# Stepwise mutation of a nanobody against an Hpt domain-containing protein

The target is an Hpt domain-containing protein from Hyphomicrobiales.

Target sequence: MAVTAEQIAFANPSGEMMLPSRGRPVDLVHLARQSSGDKGLETEILNLFRQQLGLCMDQLRQTTGRERKILAHTIKGSAKAVGAFGLARVASQIEEAPQDDALVAMLGEEVVRIRDFISGLNR

Starting nanobody, numbered sequentially along the chain: QVQLVESGGGLVQAGGTLKLSCAASGSILSNYKMAWYRQAPGKQRELVASIFFNDIINYADSVKGRFTISKDNAENTLYLRMNSLKPEDTAVYYCKALGLMGDEVLSYWGQGTQVTVSS

This is the structural model for those sequences.
Amino acid sequence: MAVTAEQIAFANPSGEMMLPSRGRPVDLVHLARQSSGDKGLETEILNLFRQQLGLCMDQLRQTTGRERKILAHTIKGSAKAVGAFGLARVASQIEEAPQDDALVAMLGEEVVRIRDFISGLNR
Amino acid sequence: QVQLVESGGGLVQAGGTLKLSCAASGSILSNYKMAWYRQAPGKQRELVASIFFNDIINYADSVKGRFTISKDNAENTLYLRMNSLKPEDTAVYYCKALGLMGDEVLSYWGQGTQVTVSS
């Protein structure tokens, strides 16, 4: 994750003035690498990811045990492919503890952040 | 390693109909976004129609109401039925698959099939 020159001006820990992209749910450098810089392909990748997340979240909330573990594994792989590494981390936690509904709620929150982020890129 | 093979192209009179097929290796249609693209001589390749694994469909404005995309998961085949063909539909038509699996973006193209619409 790249840090801009403005983020190191003072030893000021305030995130208020220096809110870098640390909250970004998709690593845009990784996405660019996956698409070899093809902007059209980046858009296709993100749209496919959005559709996959919608379906998987609906199923994930309604399942537990082995089925949930399989869904989480799928989400983890797709998330890594596009650069959504925060989502991949939560999906990995669900994979190891598929009975934990709090982790599913965390995943849902990250999915909302991703959808909002993608909408902002499509402007 | 997915193979996509298009068929069904040919020469047709304006107003005519053609049905294109894209046979895919493996059972990938249930996991991929599938699409038809076309490229006329001297022009950029353009999206014609797409269908997601969850059956969401999109069409280019220029073909809405005339073209129908569909898939048969059991036969692992993507289709494009083209009605009311116009000379401007003349192009090489390509099948495309896009998937997100195993930490990778997987993108595959077919070889293309020629569609020629005479006036």

All structures and binding outcomes described here are computed, and none is measured.

## 1. Ile56→Arg + Leu100→Ile

The Ile56→Arg + Leu100→Ile variant is predicted to bind more weakly than the starting nanobody, which remains the working design. In the binder's CDR3, Leu100 rests against target Leu48, Phe49, Ser78 and Val82. Isoleucine trades Val82 for Gln52, and the loop loses backbone hydrogen bonds to target Gly77 and Gln34 while gaining one to Ser78. Branching nearer the backbone may shift the loop. Binder residue 56 only grazes target Gln51 in either form.

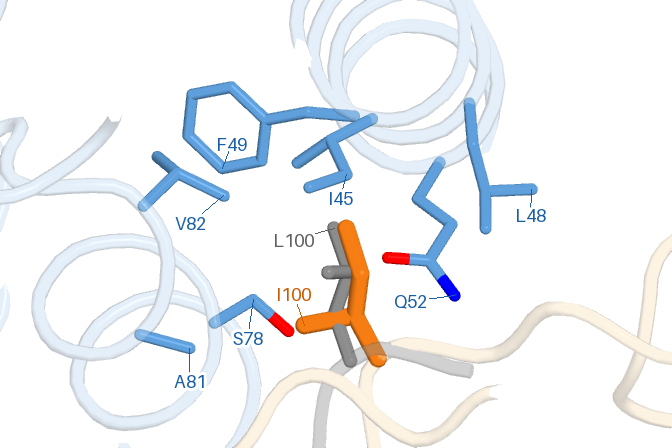
Leu100→Ile, with the old side chain gray, the new one orange, and target residues including Leu48, Phe49 and Val82 blue. Dashes in these pictures mark polar contacts in a single prediction; only those that persist from model to model count as bonds in the text.

## 2. Leu98→His + Leu100→Tyr

With Leu98→His + Leu100→Tyr, the modelled association deteriorates sharply, and the pair is dropped. Binder Leu98 ordinarily lies against target Glu44, Ile45 and Leu48. The variant cannot be placed reliably, so its contacts are unknown, but rigid, more polar rings plausibly fit poorly on the largely hydrophobic surface that both leucines cover.

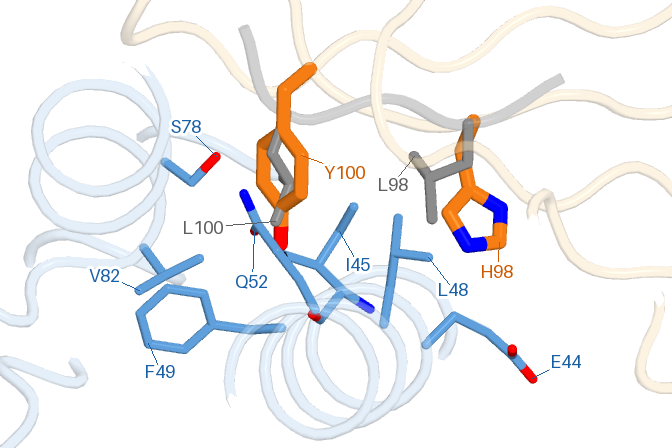
Leu98→His + Leu100→Tyr beside target Glu44, Ile45, Leu48 and Phe49.

## 3. Leu100→Phe + Val105→Ser

Where Leu100→Phe + Val105→Ser is made, predicted affinity falls steeply, so the working design stands. Binder Val105 contacts target Gln34, Ile45 and Ala81, and its backbone hydrogen-bonds to Gln34. No dependable complex emerges for the variant. Serine would offer less nonpolar surface and phenylalanine may crowd the leucine site, but their effects cannot be separated.

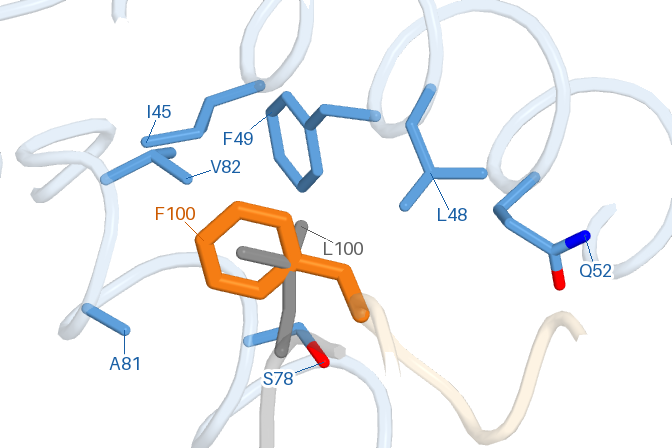
Leu100→Phe among target Leu48, Phe49, Ser78 and Val82.

## 4. Leu98→Phe + Glu104→Asn

Leu98→Phe + Glu104→Asn greatly lowers computed affinity and is set aside. The variant's binding geometry is uncertain. Because binder Glu104 only brushes target Gln34 and Ala81, the likelier cause is the bulky ring replacing Leu98 against the target helix.

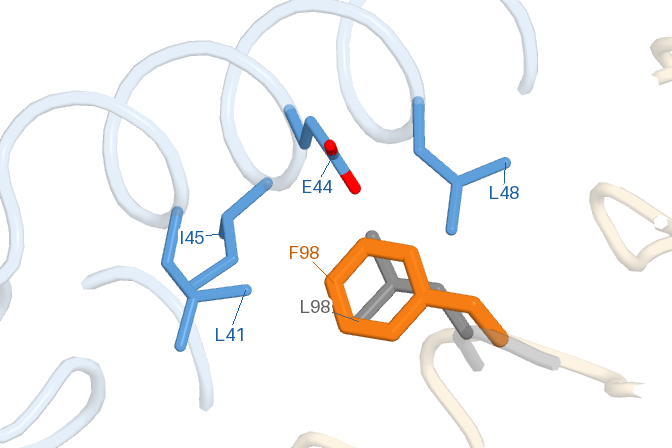
Leu98→Phe next to target Leu41, Glu44, Ile45 and Leu48.

## 5. Lys33→Asp + Asp103→Gly

The Lys33→Asp + Asp103→Gly variant is expected to bind more weakly than the working design and is not kept. In CDR1, Lys33 forms a salt bridge with target Glu44, whereas aspartate merely contacts target Leu48. Binder Gly103 retains the backbone hydrogen bond to target Gly77 but gives up contact with Lys80. The lost charge pair is a plausible cause, though it is not isolated.

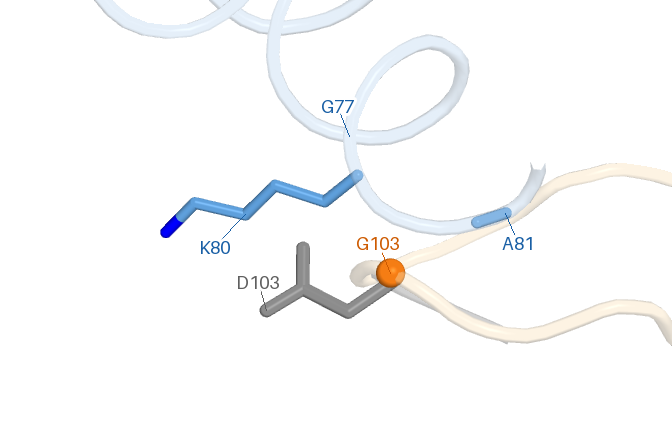
Asp103→Gly near target Gly77, Lys80 and Ala81.

## 6. Lys33→Glu + Lys96→Glu

With Lys33→Glu + Lys96→Glu, the predicted association becomes far weaker, and both lysines stay. Each forms a salt bridge with target Glu44 in the working design. The variant has no trustworthy placement, but reversing both charges would presumably turn that attraction into repulsion.

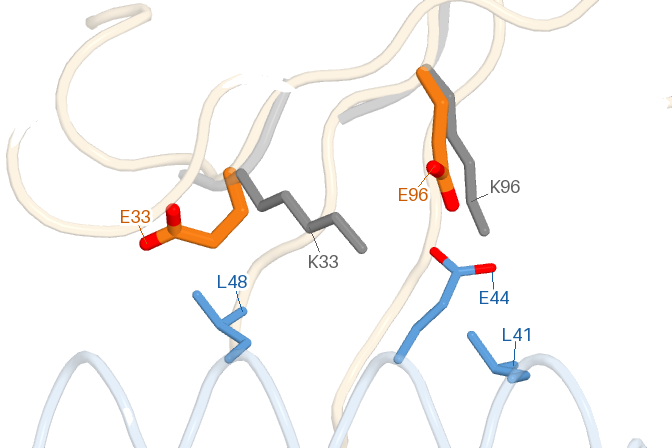
Lys33→Glu + Lys96→Glu laid onto the earlier design's pose, with target Leu41, Glu44 and Leu48.

## 7. Ile56→Val + Leu100→Val

Where Ile56→Val + Leu100→Val is made, modelled affinity declines, leaving the working design unchanged. Binder Val100 keeps target Leu48 and Val82 and makes a backbone hydrogen bond to Ser78, but no longer packs against Phe49 or Ser78. Valine is probably too short to fill this site. Binder residue 56 remains marginal to the interface.

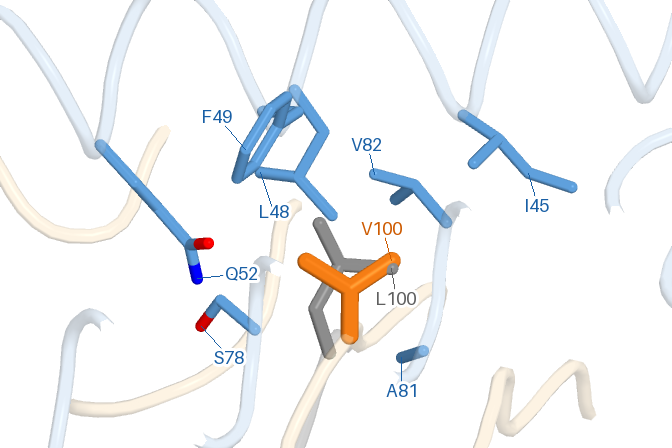
Leu100→Val facing target Leu48, Phe49, Ser78 and Val82.

## 8. Ile56→Val + Asp103→Met

Ile56→Val + Asp103→Met lowers predicted affinity and is discarded. Binder Met103 still touches target Lys80, but the backbone hydrogen bond to Gly77 disappears. Since binder Val56 again only skims target Gln51, that missing bond is the more apparent explanation.

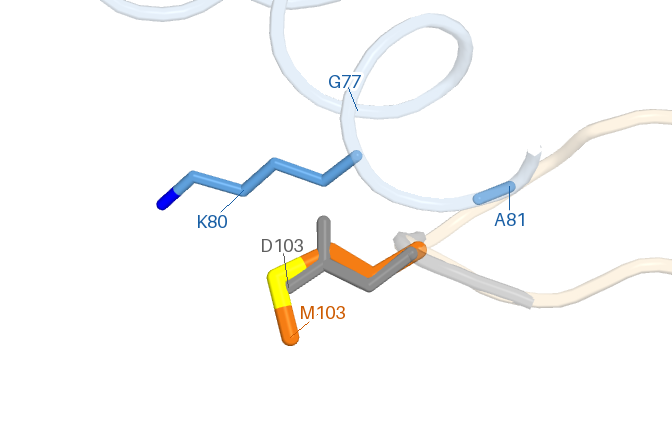
Asp103→Met beside target Gly77, Lys80 and Ala81.

## 9. Leu98→Phe + Leu100→Lys

The Leu98→Phe + Leu100→Lys variant is predicted to bind far more weakly and is not carried forward. Its contacts cannot be assigned with confidence. Binder Phe98 also accompanies the large loss in step 4, and Lys100 would bring a charge into a mostly nonpolar site, where shedding water is costly.

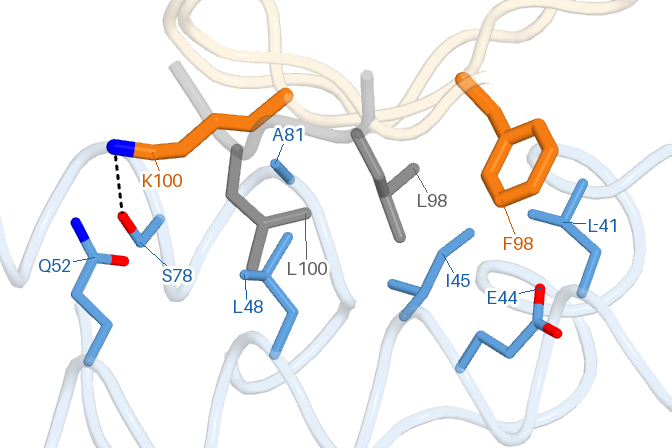
Leu98→Phe + Leu100→Lys with target Glu44, Ile45, Leu48 and Ser78.

## 10. Asp103→Ser + Ser107→Gln

With Asp103→Ser + Ser107→Gln, the modelled association improves, and this variant becomes the working design. Binder Ser103 preserves both the backbone hydrogen bond to target Gly77 and the contact with Lys80. Binder Ser107 has no consistent partner, whereas the longer glutamine reaches target Leu41. That added packing may explain the gain, although removing the aspartate's charge could also contribute.

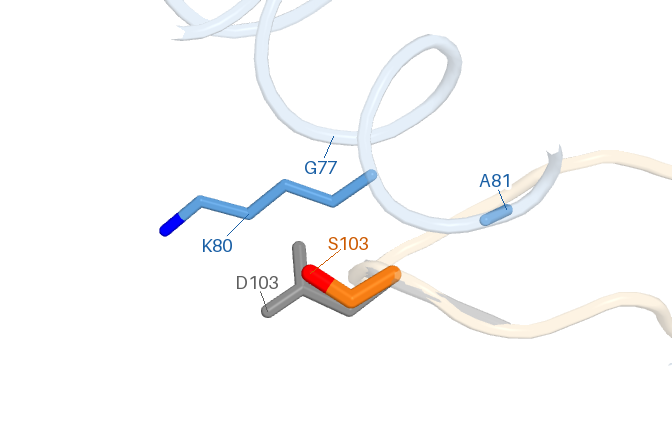
Asp103→Ser alongside target Gly77, Lys80 and Ala81.

## 11. Lys33→Arg + Leu100→Gly

Where Lys33→Arg + Leu100→Gly is made, computed affinity drops far below that of the new working design, which is retained. Binder Leu100 now contacts target Leu48, Phe49, Gln52, Ser78, Ala81 and Val82. The variant yields no reliable arrangement. Arginine conserves the positive charge, so suspicion falls mainly on glycine, which removes the side chain and may loosen the loop.

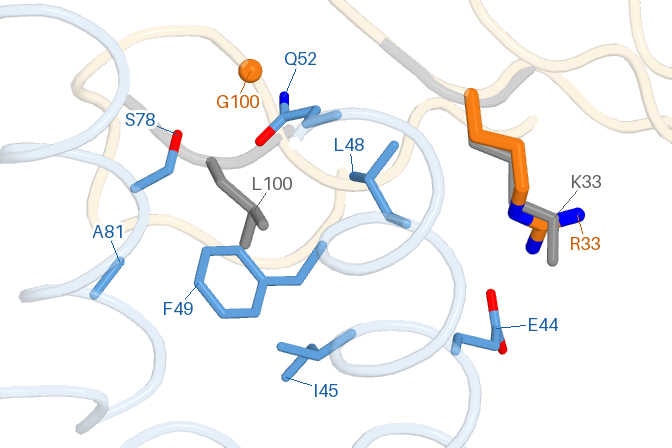
Lys33→Arg + Leu100→Gly superimposed on the earlier design's pose, with target Glu44, Leu48, Phe49 and Ser78.

## 12. Gly99→Gln + Gln107→Asn

Gly99→Gln + Gln107→Asn leaves predicted affinity about unchanged and is not adopted. Binder Gly99 scarcely meets target Leu48, while glutamine there hydrogen-bonds to target Gln52. The shorter Asn107, however, nearly loses target Leu41. Elsewhere, binder Asn54 and Leu100 gain packing, and Phe53, Leu98 and Val105 each lose some. The gains and losses appear to cancel.

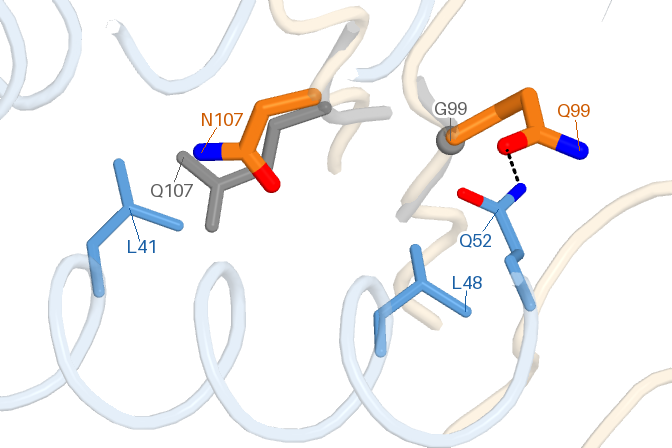
Gly99→Gln + Gln107→Asn near target Leu41, Leu48 and Gln52.

## 13. Lys96→Glu + Leu98→Met

The Lys96→Glu + Leu98→Met variant is expected to bind more weakly, so the working design stays. Binder Glu96 replaces the salt bridge to target Glu44 with a nearby like charge, and binder Gln107 loses target Leu41. The flexible Met98 keeps leucine's contacts with target Leu41, Glu44, Ile45 and Leu48, which suggests that the charge reversal is the main liability.

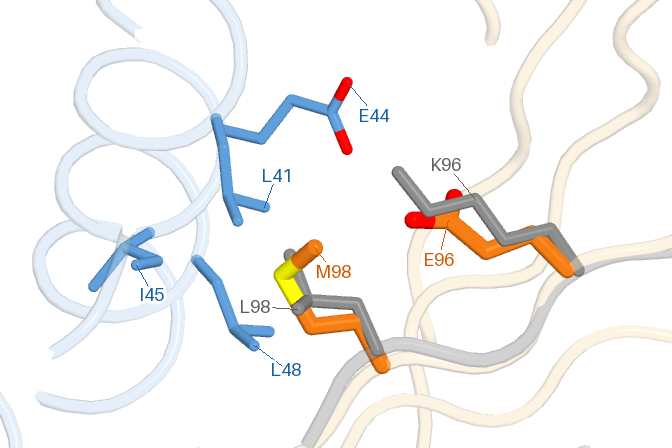
Lys96→Glu + Leu98→Met opposite target Leu41, Glu44, Ile45 and Leu48.

## 14. Phe52→Tyr + Ser103→Gly

With Phe52→Tyr + Ser103→Gly, the predicted association strengthens, and both mutations enter the working design. In CDR2, Tyr52 lies against target Leu48 and Gln51 just as phenylalanine does. Binder Gly103 loses target Lys80 but keeps the backbone bond to Gly77. These contacts do not explain the gain. Glycine is evidently tolerated here, however, which points further toward Lys33→Asp as the problem in step 5.

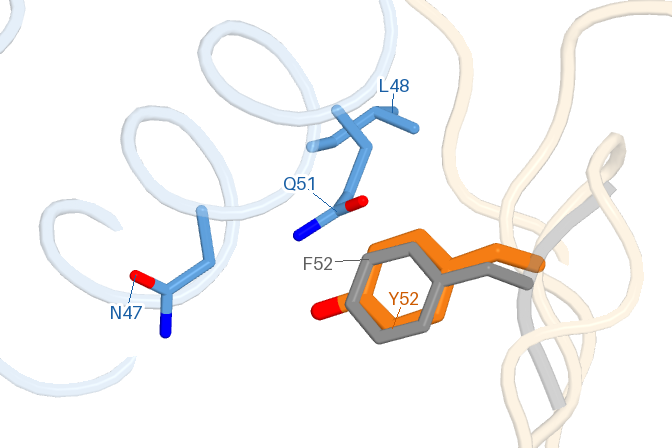
Phe52→Tyr beside target Asn47, Leu48 and Gln51.

## 15. Phe53→Tyr + Leu100→Gln

Where Phe53→Tyr + Leu100→Gln is made, modelled affinity falls sharply, and neither mutation is kept. Binder Tyr53 retains target Leu48, Gln52 and Leu55, loses Gln51, and hydrogen-bonds to the Gln52 backbone. Binder Gln100 hydrogen-bonds to the backbones of target Ile45 and Phe49 but no longer touches Gln52 or Ala81. Binder Asn31 also loses its bond to target Gln52, and Leu98 its contact with Ile45. The new hydrogen bonds probably fail to repay the cost of burying a polar amide.

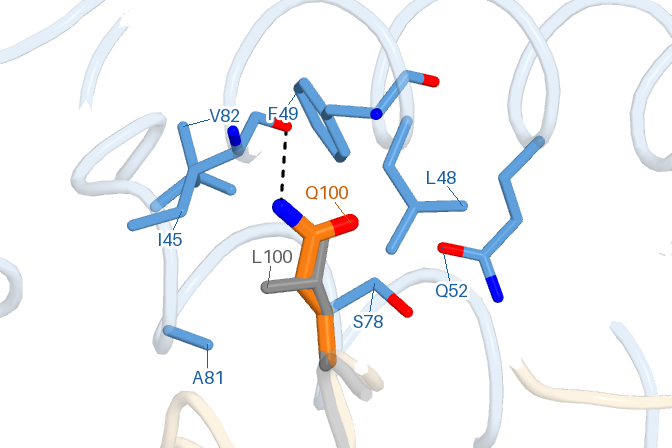
Leu100→Gln among target Ile45, Leu48, Phe49 and Ser78.

## The resulting design and what the target favors

The best design overall comes from step 14. It carries Phe52→Tyr + Asp103→Gly + Ser107→Gln relative to the start and is predicted to bind far better, with a confidently modelled interface.

Final sequence: QVQLVESGGGLVQAGGTLKLSCAASGSILSNYKMAWYRQAPGKQRELVASIYFNDIINYADSVKGRFTISKDNAENTLYLRMNSLKPEDTAVYYCKALGLMGGEVLQYWGQGTQVTVSS

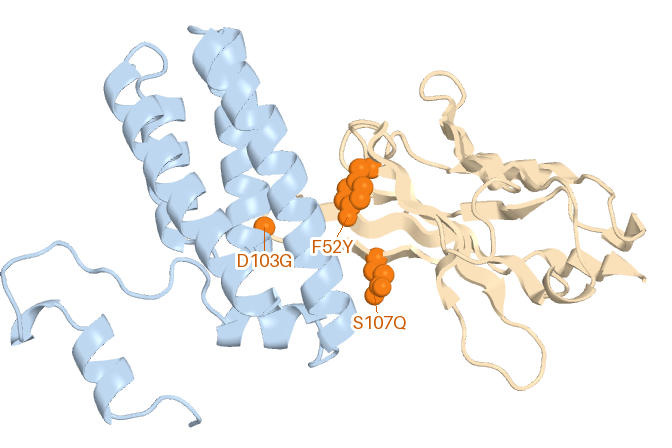
The final complex, with the target pale blue, the binder pale orange, and side chains that differ from the start as orange spheres.

The predictions favor a hydrophobic core of binder Leu98 and Leu100, covering the target's helical surface around Ile45, Leu48, Phe49 and Val82. Every variant that replaces Leu100 fares worse, whether the substitute is smaller, differently branched, aromatic, polar or charged, although each carries a second mutation. At binder position 98, methionine preserves the contacts, while rings accompany large losses.

Around this core, the models favor aromatic side chains at binder positions 52 and 53 against target Leu48 and Gln51, a small hydrophobic residue at 105, and a side chain at 107 long enough to reach target Leu41. Binder Asn31, Asn54 and Val105 add hydrogen bonds to target Gln52, Gln51 and Gln34, respectively. Binder position 103 suits a small residue that preserves the backbone bond to target Gly77.

Target Glu44 is best met by positive charge and hydrogen-bond donors, supplied in the final interface by binder Lys96 and framework Tyr37. Lys33 is retained, though its salt bridge is not among the final contacts. The predictions argue against acidic residues at binder positions 33 and 96, and against trading the central leucine packing for extra hydrogen bonds.